The target is a sulfurtransferase TusA family protein from Rhodospirillales.

Target sequence: MGDTTVLDVKGLGCPVPILRANRAVKEMIPGDTLEILATDSDAPQDFEIFCDNTGHRYLGCEKQDDVFVIRLEIVT

Starting antibody Fv, numbered sequentially along each chain: VH: QVQLQESGPGLVKPSETLSLTCTVSGSSISGYEFHWVRQPPGKGLEGLGVIGVKSYTSYNSALMSRVTISKDNSKSQVSLKMSSLTAADTAVYYCAREDLDPEDIVWGQGTTVTVSS VL: DIQMTQSPSSLSASLGDRVTISCSASQGVFANLNWYQQKPDGTVKLLIYYASNLASGVPSRFSGSGSGTDYTLTISSLQPEDIATYYCQQDLRFLVTFGGGTKLEIK

A model of the two together, with the target as the first chain:
């Protein structure tokens, strides 16, 4: 079905995580998942906004130790 | 230091096909996206197309029937072909490399192409 | 393709002036908007990325703002080395597009 791409942006702050995600999704296809590893406390909200702006589906955010694991699904 | 150098014919005839090569030194081309951009004399920058890490392409809709971008990772080269040339295609042609950070964009020096009988 | 429209196409201003250049996109680009400077020798340099972030090494007199379809580049106090043509460029889409450019001259 869809592939998962991991984007590691631990230690990076706004706007870098969003910029890297925007590049990563450009060669992904509908059904693929982008998994973002982030430490910036704003990242979960920033990626919800990113999904709202791009039309991709926000799948959720888990916190594992001090790392946010954020997932989104590529839509068209 | 990463350097991009465009090369190809400086003068071509109308109706022929332009072939340009962007040669990258100081780095492989894997993991990067490459753009071709041109600038006709006295005019602005015009994006022609892009090729990404997975070799997917997207082309300027006004030119897409005439433009093909490809790459050869083993030679660290990115190529542009443009068919059915006219005088309107006279321009300086640039390649540009982009990675995940917009600040890390690298432009080539540009190569001048004149389309004339 | 997303169309980018710049205004004015040319501008003449005095040293020390505040200069404002406008860029309008045919659809919202959600801050995926960059500003480039092209010097008379043809050299192209990134000034602003993601609408408002100053690129490394760019003087603080440059700033960017805007949202949705409308974006602005501002030079707070014009300097002689700012003679150039300025382009906005969207990178929301895989295929990037540029504005038509604003040629800036100093009186």
């Amino acid at each position: 079905m869809g592939d998962t791409t991991v984007l590691d942006v631990k230690g990076l702050g706004c706007p870098v995580p969003i910029l890297r995600a925007n590049r990563a999704v450009k060669e992904m296809i509908p059904g693929d998942t982008l998994e973002i590893l982030a430490t910036d406390s704003d990242a979960p909200q920033d990626f919800e906004i990113f999904c709202d702006n791009t039309g991709h589906r926000y799948l959720g955010c888990e916190k594992q130790d001090d790392v946010f694991v954020i997932r989104l699904e590529i839509v068209t | 230091q990463v350097q991009l150098q465009e090369s190809g014919p400086g003068l071509v005839k109308p109706s022929e096909t332009l072939s340009l090569t962007c040669t990258v030194s100081g780095s492989s081309i894997s993991g990067y996206e490459f753009h071709w951009v041109r600038q006709p004399p006295g005019k602005g920058l015009e994006g022609l197309g892009v090729i990404g890490v997975k070799s997917y392409t997207s082309y300027n809709s006004a030119l897409m029937s005439r433009v093909t971008i490809s790459k050869d990772n083993s030679k660290s080269q990115v190529s542009l072909k443009m068919s059915s040339l006219t005088a309107a295609d006279t321009a300086v042609y640039y390649c540009a490399r982009e990675d995940l950070d917009p600040e890390d964009i690298v432009w080539g020096q540009g190569t001048t192409v004149t389309v004339s009988s | 393709d997303i169309q980018m429209t710049q205004s004015p196409s040319s501008l003449s201003a005095s040293l020390g002036d505040r200069v404002t250049i406008s860029c309008s996109a045919s659809q919202g680009v959600f801050a995926n908007l960059n500003w480039y400077q092209q010097k008379p020798d043809g050299t192209v340099k990134l000034l602003i990325y993601y609408a408002s972030n100053l690129a490394s090494g760019v003087p603080s007199r440059f700033s960017g703002s805007g949202s949705g379809t409308d974006y602005t580049l501002t030079i707070s106090s014009l300097q002689p080395e700012d003679i150039a043509t300025y382009y906005c460029q969207q990178d929301l889409r895989f295929l990037v597009t540029f504005g038509g450019g604003t040629k800036l001259e100093i009186k």

All structures and effects described here come from prediction, and none has been measured.

## Mutant 1: light-chain F30M

Light-chain F30, in CDR-L1, packs against target N53. Changing it to methionine is predicted to diminish binding. The mutant has no reliable pose, so the cause is unclear, and the starting design remains the parent.

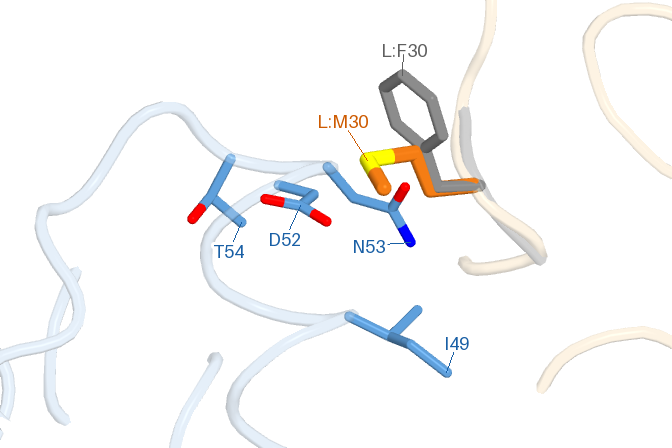
Light-chain F30M overlaid on the parent's pose, with the old side chain gray, the new one orange and target I49, D52, N53 and T54 blue. The close-ups each come from a single predicted structure, whose polar contacts are dashed; a bond that most other predictions lack is treated as absent in the text.

## Mutant 2: heavy-chain L100K, light-chain F94Y

Heavy-chain L100 (CDR-H3) lies against target R20 and R23, and light-chain F94 (CDR-L3) against target K26 and E27. Substituting lysine and tyrosine, respectively, is inferior by the score. The placement is uncertain, and neither change can be singled out.

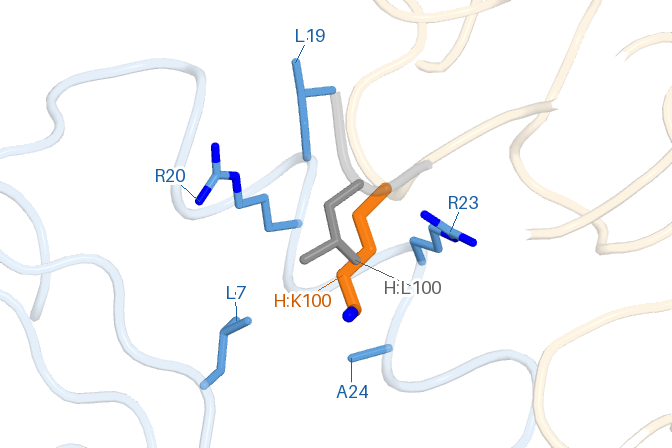
Heavy-chain L100K overlaid on the parent's pose, near target L19, R20 and R23.

## Mutant 3: light-chain R93L

Light-chain R93, in CDR-L3, only grazes target K26. Leucine here is predicted to boost binding greatly, and this mutant becomes the parent. L93 also just grazes K26, but the backbone of light-chain L92 gains a hydrogen bond to target N22, while heavy-chain L100 stops packing on target R23. Removing a positive charge beside K26 probably relieves repulsion and lets the loop settle.

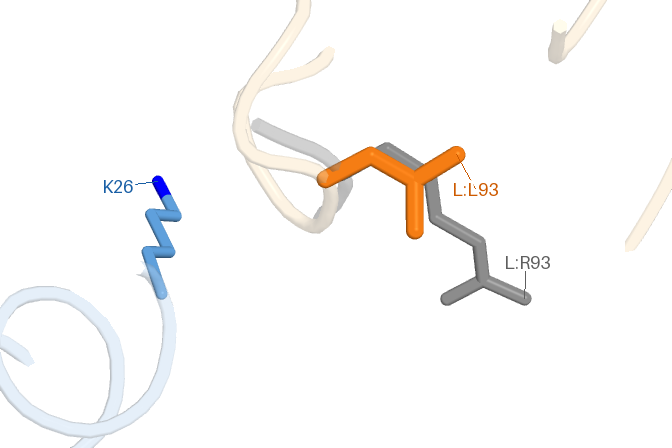
Light-chain R93L beside target K26.

## Mutant 4: heavy-chain P102M, light-chain A31F

Heavy-chain P102 (CDR-H3) rests on target L19, while light-chain A31 (CDR-L1) has no lasting contact. With methionine and phenylalanine in their places, the modelled interface deteriorates. M102 merely brushes target L19 and R23, and F31 finds no steady partner. Lost packing on L19 may contribute, though the two changes are not separated here.

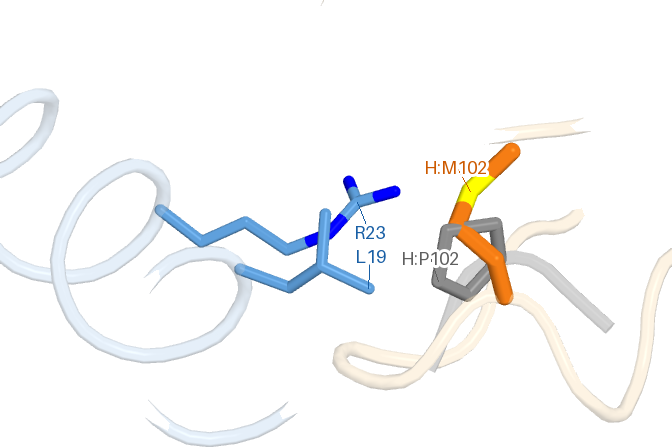
Heavy-chain P102M near target L19 and R23.

## Mutant 5: heavy-chain L100G

Heavy-chain L100 packs on target R20, and its backbone hydrogen-bonds to target R23. Glycine is predicted to be severely damaging. G100 hardly reaches the target, and the salt bridge to R20 passes from heavy-chain D101 to D99 and D104. Without a side chain, this position presumably loses packing and loosens the loop.

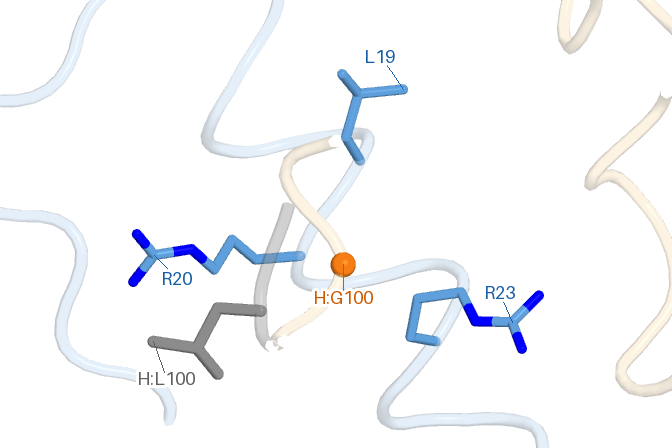
Heavy-chain L100G near target L19, R20 and R23.

## Mutant 6: heavy-chain L100R

The same leucine, against target R20 and R23, now becomes arginine. The mutant is far inferior by the score and has no dependable pose. In the parent's arrangement, the new positive charge would probably be repelled by those arginines.

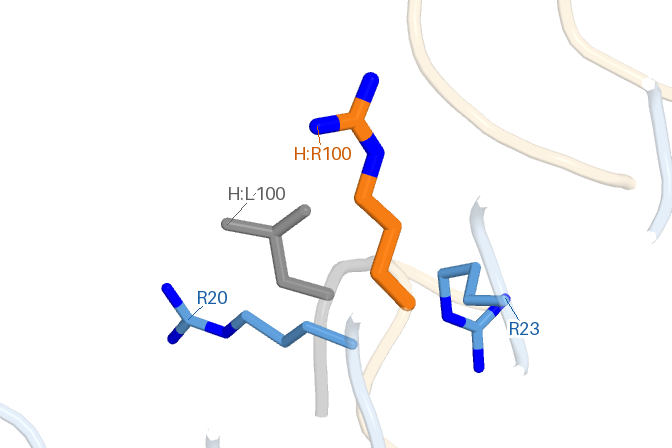
Heavy-chain L100R overlaid on the parent's pose, near target R20 and R23.

## Mutant 7: light-chain F30M

Light-chain F30, still against target N53, becomes methionine, this time alongside L93. The change is predicted to be tolerated, with no clear gain, so the parent stays. The pose shifts: M30 settles on target I18, I49 and F50, and heavy-chain K54 and Y56 reach target I29, D32 and P30. These gains seem offset by losses, including the salt bridge from heavy-chain E33 to target R23 and backbone hydrogen bonds to target E27.

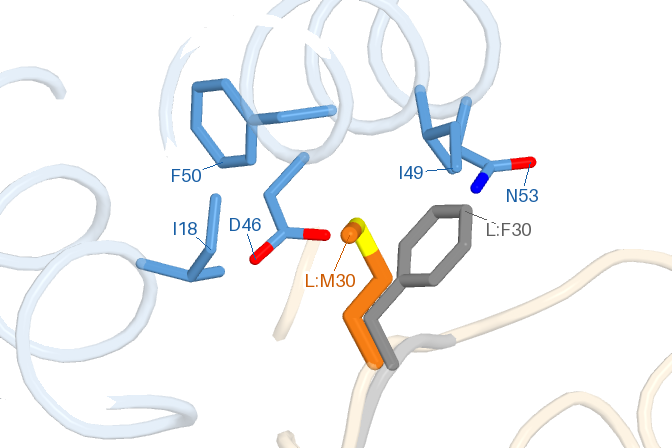
Light-chain F30M near target I18, I49, F50 and N53, with the parent overlaid on the new pose.

## Mutant 8: heavy-chain P102M

Heavy-chain P102, which rests on target L19, is now the only residue changed. Methionine is predicted to diminish binding. It only skims target L19 and R23, and the hydrogen bond from light-chain L92 to target N22 disappears. Proline's rigid ring likely holds the loop against L19, and its loss could account for mutant 4 too.

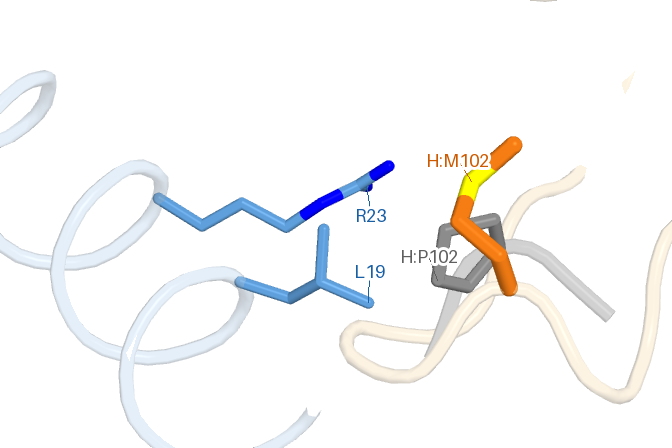
Heavy-chain P102M beside target L19 and R23.

## Mutant 9: heavy-chain L100K

Lysine alone replaces heavy-chain L100, next to target R20 and R23. The modelled interface deteriorates sharply. The pose shifts and gives up polar contacts much as in mutant 7, while K100 makes only glancing contact with target R23 and E27. The charge apparently finds no firm partner to repay the lost packing.

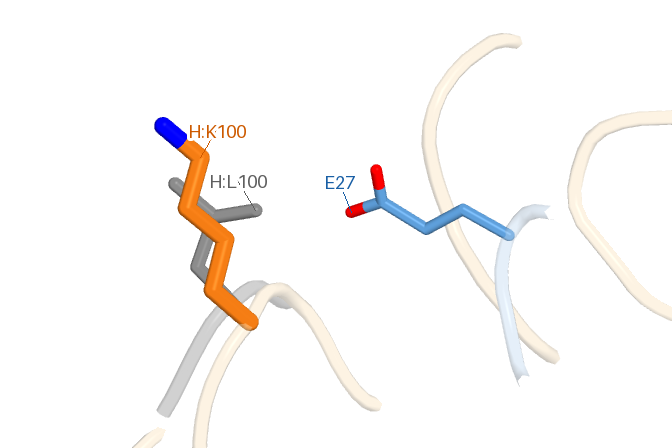
Heavy-chain L100K near target E27, with the parent overlaid on the new pose.

## Mutant 10: heavy-chain K54M

Heavy-chain K54, in CDR-H2, packs on and hydrogen-bonds to target E27. Methionine is predicted to be very damaging. No trustworthy pose emerges, but an uncharged side chain plausibly forfeits attraction to this acidic site.

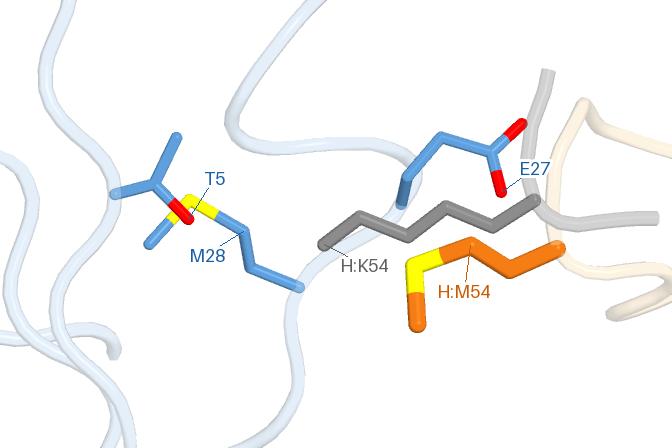
Heavy-chain K54M near target T5, E27 and M28.

## Mutant 11: heavy-chain L100R, light-chain F30M

This mutant combines arginine for heavy-chain L100, which contacts target R20 and R23, with methionine for light-chain F30, which contacts target N53. The pair is predicted to be advantageous and becomes the parent. In a shifted pose, M30 packs on target I18, I49 and F50, and R100 forms a salt bridge with target E27. Heavy-chain V53 and K54 give up hydrogen bonds to E27, while K54 and Y56 pack on target I29, P30 and T76.

Neither change helps alone (mutants 6 and 7). Methionine probably favors a pose in which arginine can reach an opposite charge.

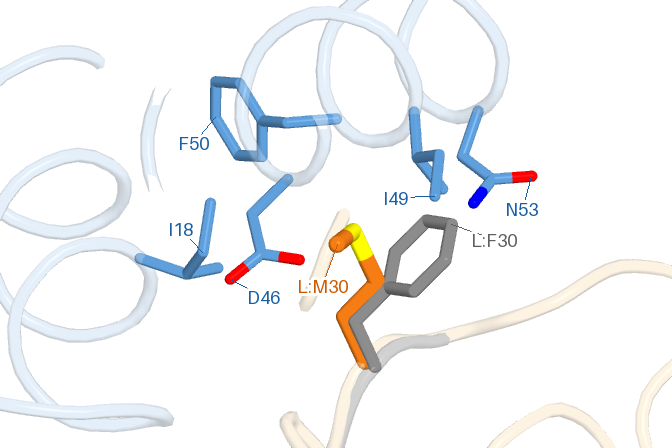
Light-chain F30M near target I18, I49, F50 and N53, with the previous parent overlaid on the new pose.

## Mutant 12: heavy-chain D99W

Heavy-chain D99, in CDR-H3, hydrogen-bonds to target R23 through its backbone. Tryptophan is about equal by the score and is not kept. W99 makes no stable contact, suggesting that it points away from the target. Heavy-chain R100 also loses its salt bridge to target E27, and the contacts do not explain why this costs so little.

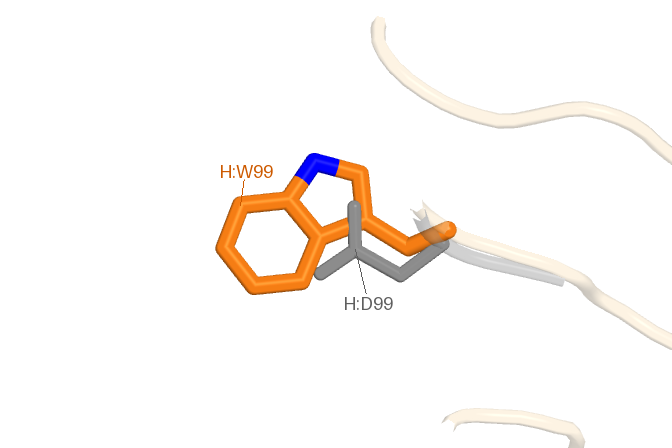
Heavy-chain D99W, with no target residue close enough to draw.

## Mutant 13: light-chain N32W

Light-chain N32, in CDR-L1, hydrogen-bonds to target N22. Tryptophan is predicted to diminish binding greatly. W32 packs on target L19 and N22, but the hydrogen bond is gone, as is the salt bridge from heavy-chain E98 to target R23. The ring is probably too bulky for a site suited to a small polar group.

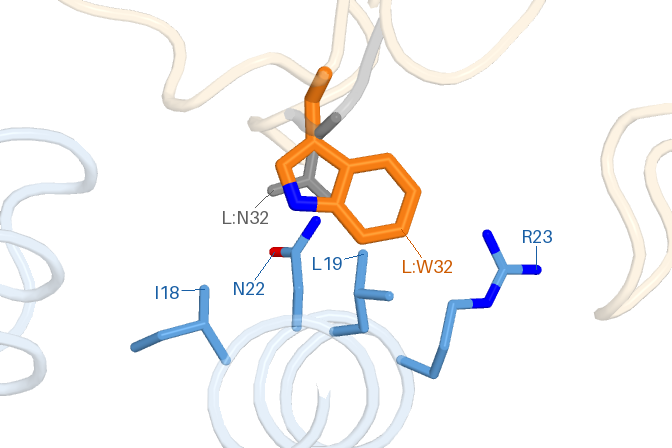
Light-chain N32W among target I18, L19, N22 and R23.

## Mutant 14: light-chain M30L

Light-chain M30 nestles against target I18, I49 and F50. With leucine, the modelled interface deteriorates badly, and the pose becomes uncertain. Both residues are hydrophobic, so methionine's longer, unbranched shape may be what matters.

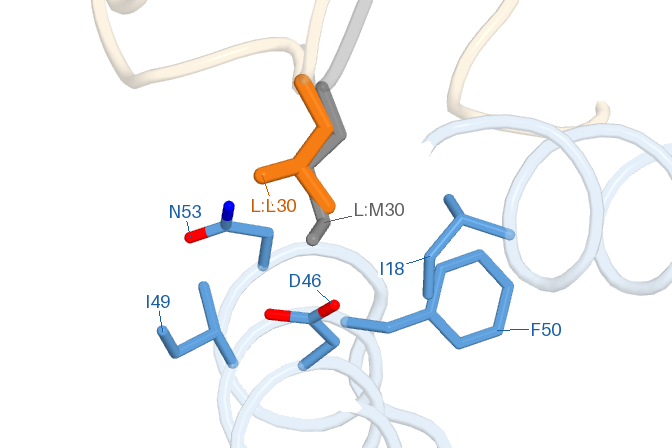
Light-chain M30L near target I18, I49 and F50.

## Mutant 15: light-chain Y50R

Light-chain Y50, in CDR-L2, covers target L19. Arginine is far inferior by the score and yields no convincing pose. It likely sacrifices aromatic packing while bringing positive charge near target R23.

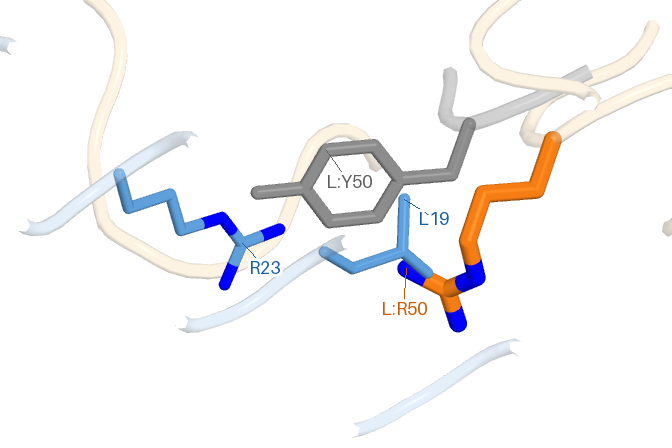
Light-chain Y50R near target L19 and R23.

## Mutant 16: heavy-chain E98G, light-chain M30L

Heavy-chain E98 (CDR-H3) forms a salt bridge with target R23, and light-chain M30 packs on target I18, I49 and F50. Changing them to glycine and leucine is predicted to be damaging. G98 has no steady contact, and L30 keeps I18 and F50 but misses I49, consistent with a poorer fit. The contacts do not explain why the pair fares less badly than M30L alone.

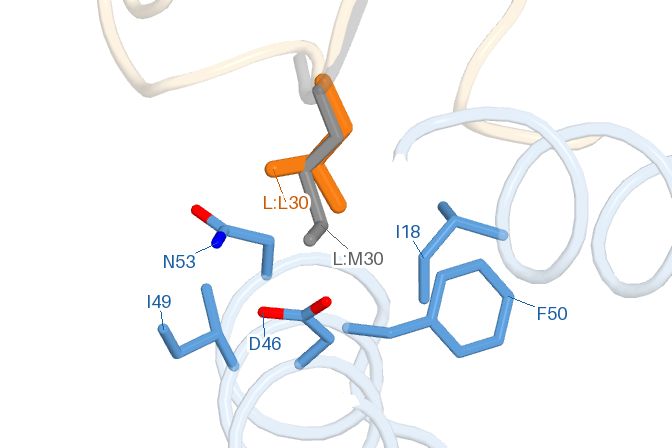
Light-chain M30L beside target I18, I49 and F50.

## Mutant 17: light-chain A31F

Light-chain A31 now lightly touches target L19. With phenylalanine, the modelled interface improves, and this mutant becomes the parent. F31 packs on target P15, while heavy-chain D101 takes over from E98 in pairing with target R23, and heavy-chain D99 and R100 lose their backbone bonds to it. The shifted pose probably puts P15 within reach of the ring, which found no partner in mutant 4.

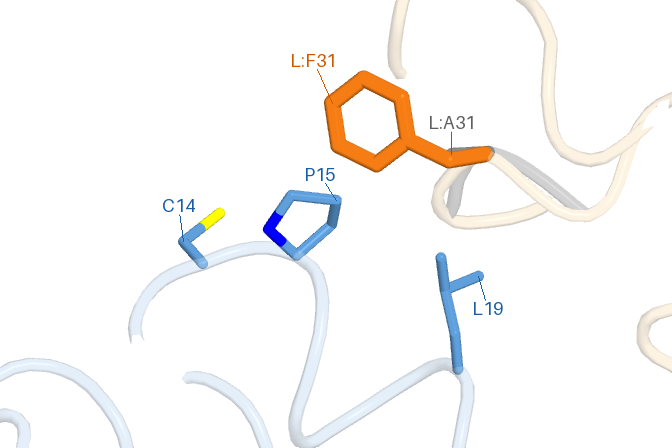
Light-chain A31F near target C14, P15 and L19.

## Mutant 18: light-chain F31S

Light-chain F31, lying on target P15, becomes serine. The change is predicted to diminish binding. S31 misses P15 and only brushes target L19, as alanine did, supporting the idea that the ring's packing supplies the benefit.

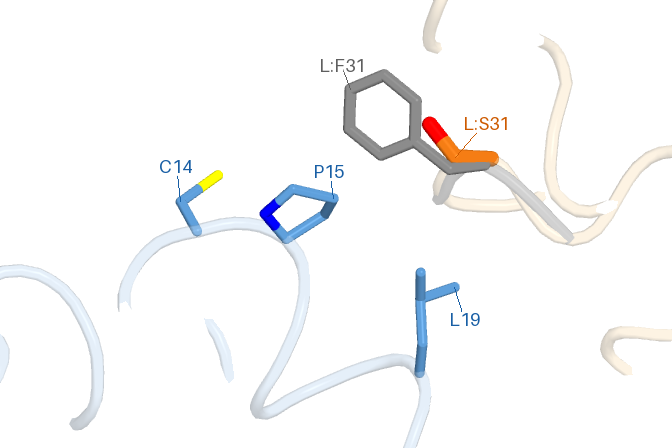
Light-chain F31S near target C14, P15 and L19.

## What the predictions favor

Mutant 17 is the best design, carrying heavy-chain L100R and light-chain F30M, A31F and R93L. It is far superior to the starting design by the score, and its interface is confidently modelled.

Final sequence: VH: QVQLQESGPGLVKPSETLSLTCTVSGSSISGYEFHWVRQPPGKGLEGLGVIGVKSYTSYNSALMSRVTISKDNSKSQVSLKMSSLTAADTAVYYCAREDRDPEDIVWGQGTTVTVSS VL: DIQMTQSPSSLSASLGDRVTISCSASQGVMFNLNWYQQKPDGTVKLLIYYASNLASGVPSRFSGSGSGTDYTLTISSLQPEDIATYYCQQDLLFLVTFGGGTKLEIK

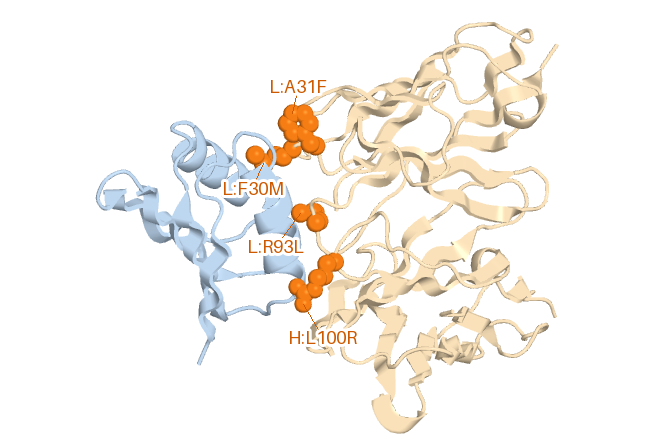
The final complex, with the target pale blue, the antibody pale orange and the changed side chains as orange spheres.

The predictions favor covering the target's hydrophobic patches with well-fitted side chains: flexible light-chain M30 on I18, I49 and F50, aromatic F31 and Y50 on P15 and L19, and L92 and L93 around T54. Target N22 suits hydrogen bonds from the small light-chain N32 and the CDR-L3 backbone.

The heavy chain supplies complementary charges: D101 for target R23, K54 for target D32, and R100 for target E27, the last change paying off only alongside light-chain M30. Heavy-chain Y56 adds packing on target P30 and T76.

In the light chain, the predictions disfavor leucine at 30, small residues at 31, tryptophan at 32, and arginine at 50 or 93. In the heavy chain, they disfavor methionine at 54 or 102 and glycine or an unpartnered positive charge at 100. Because the pose can shift, a change that fails in one parent may be predicted to help in another.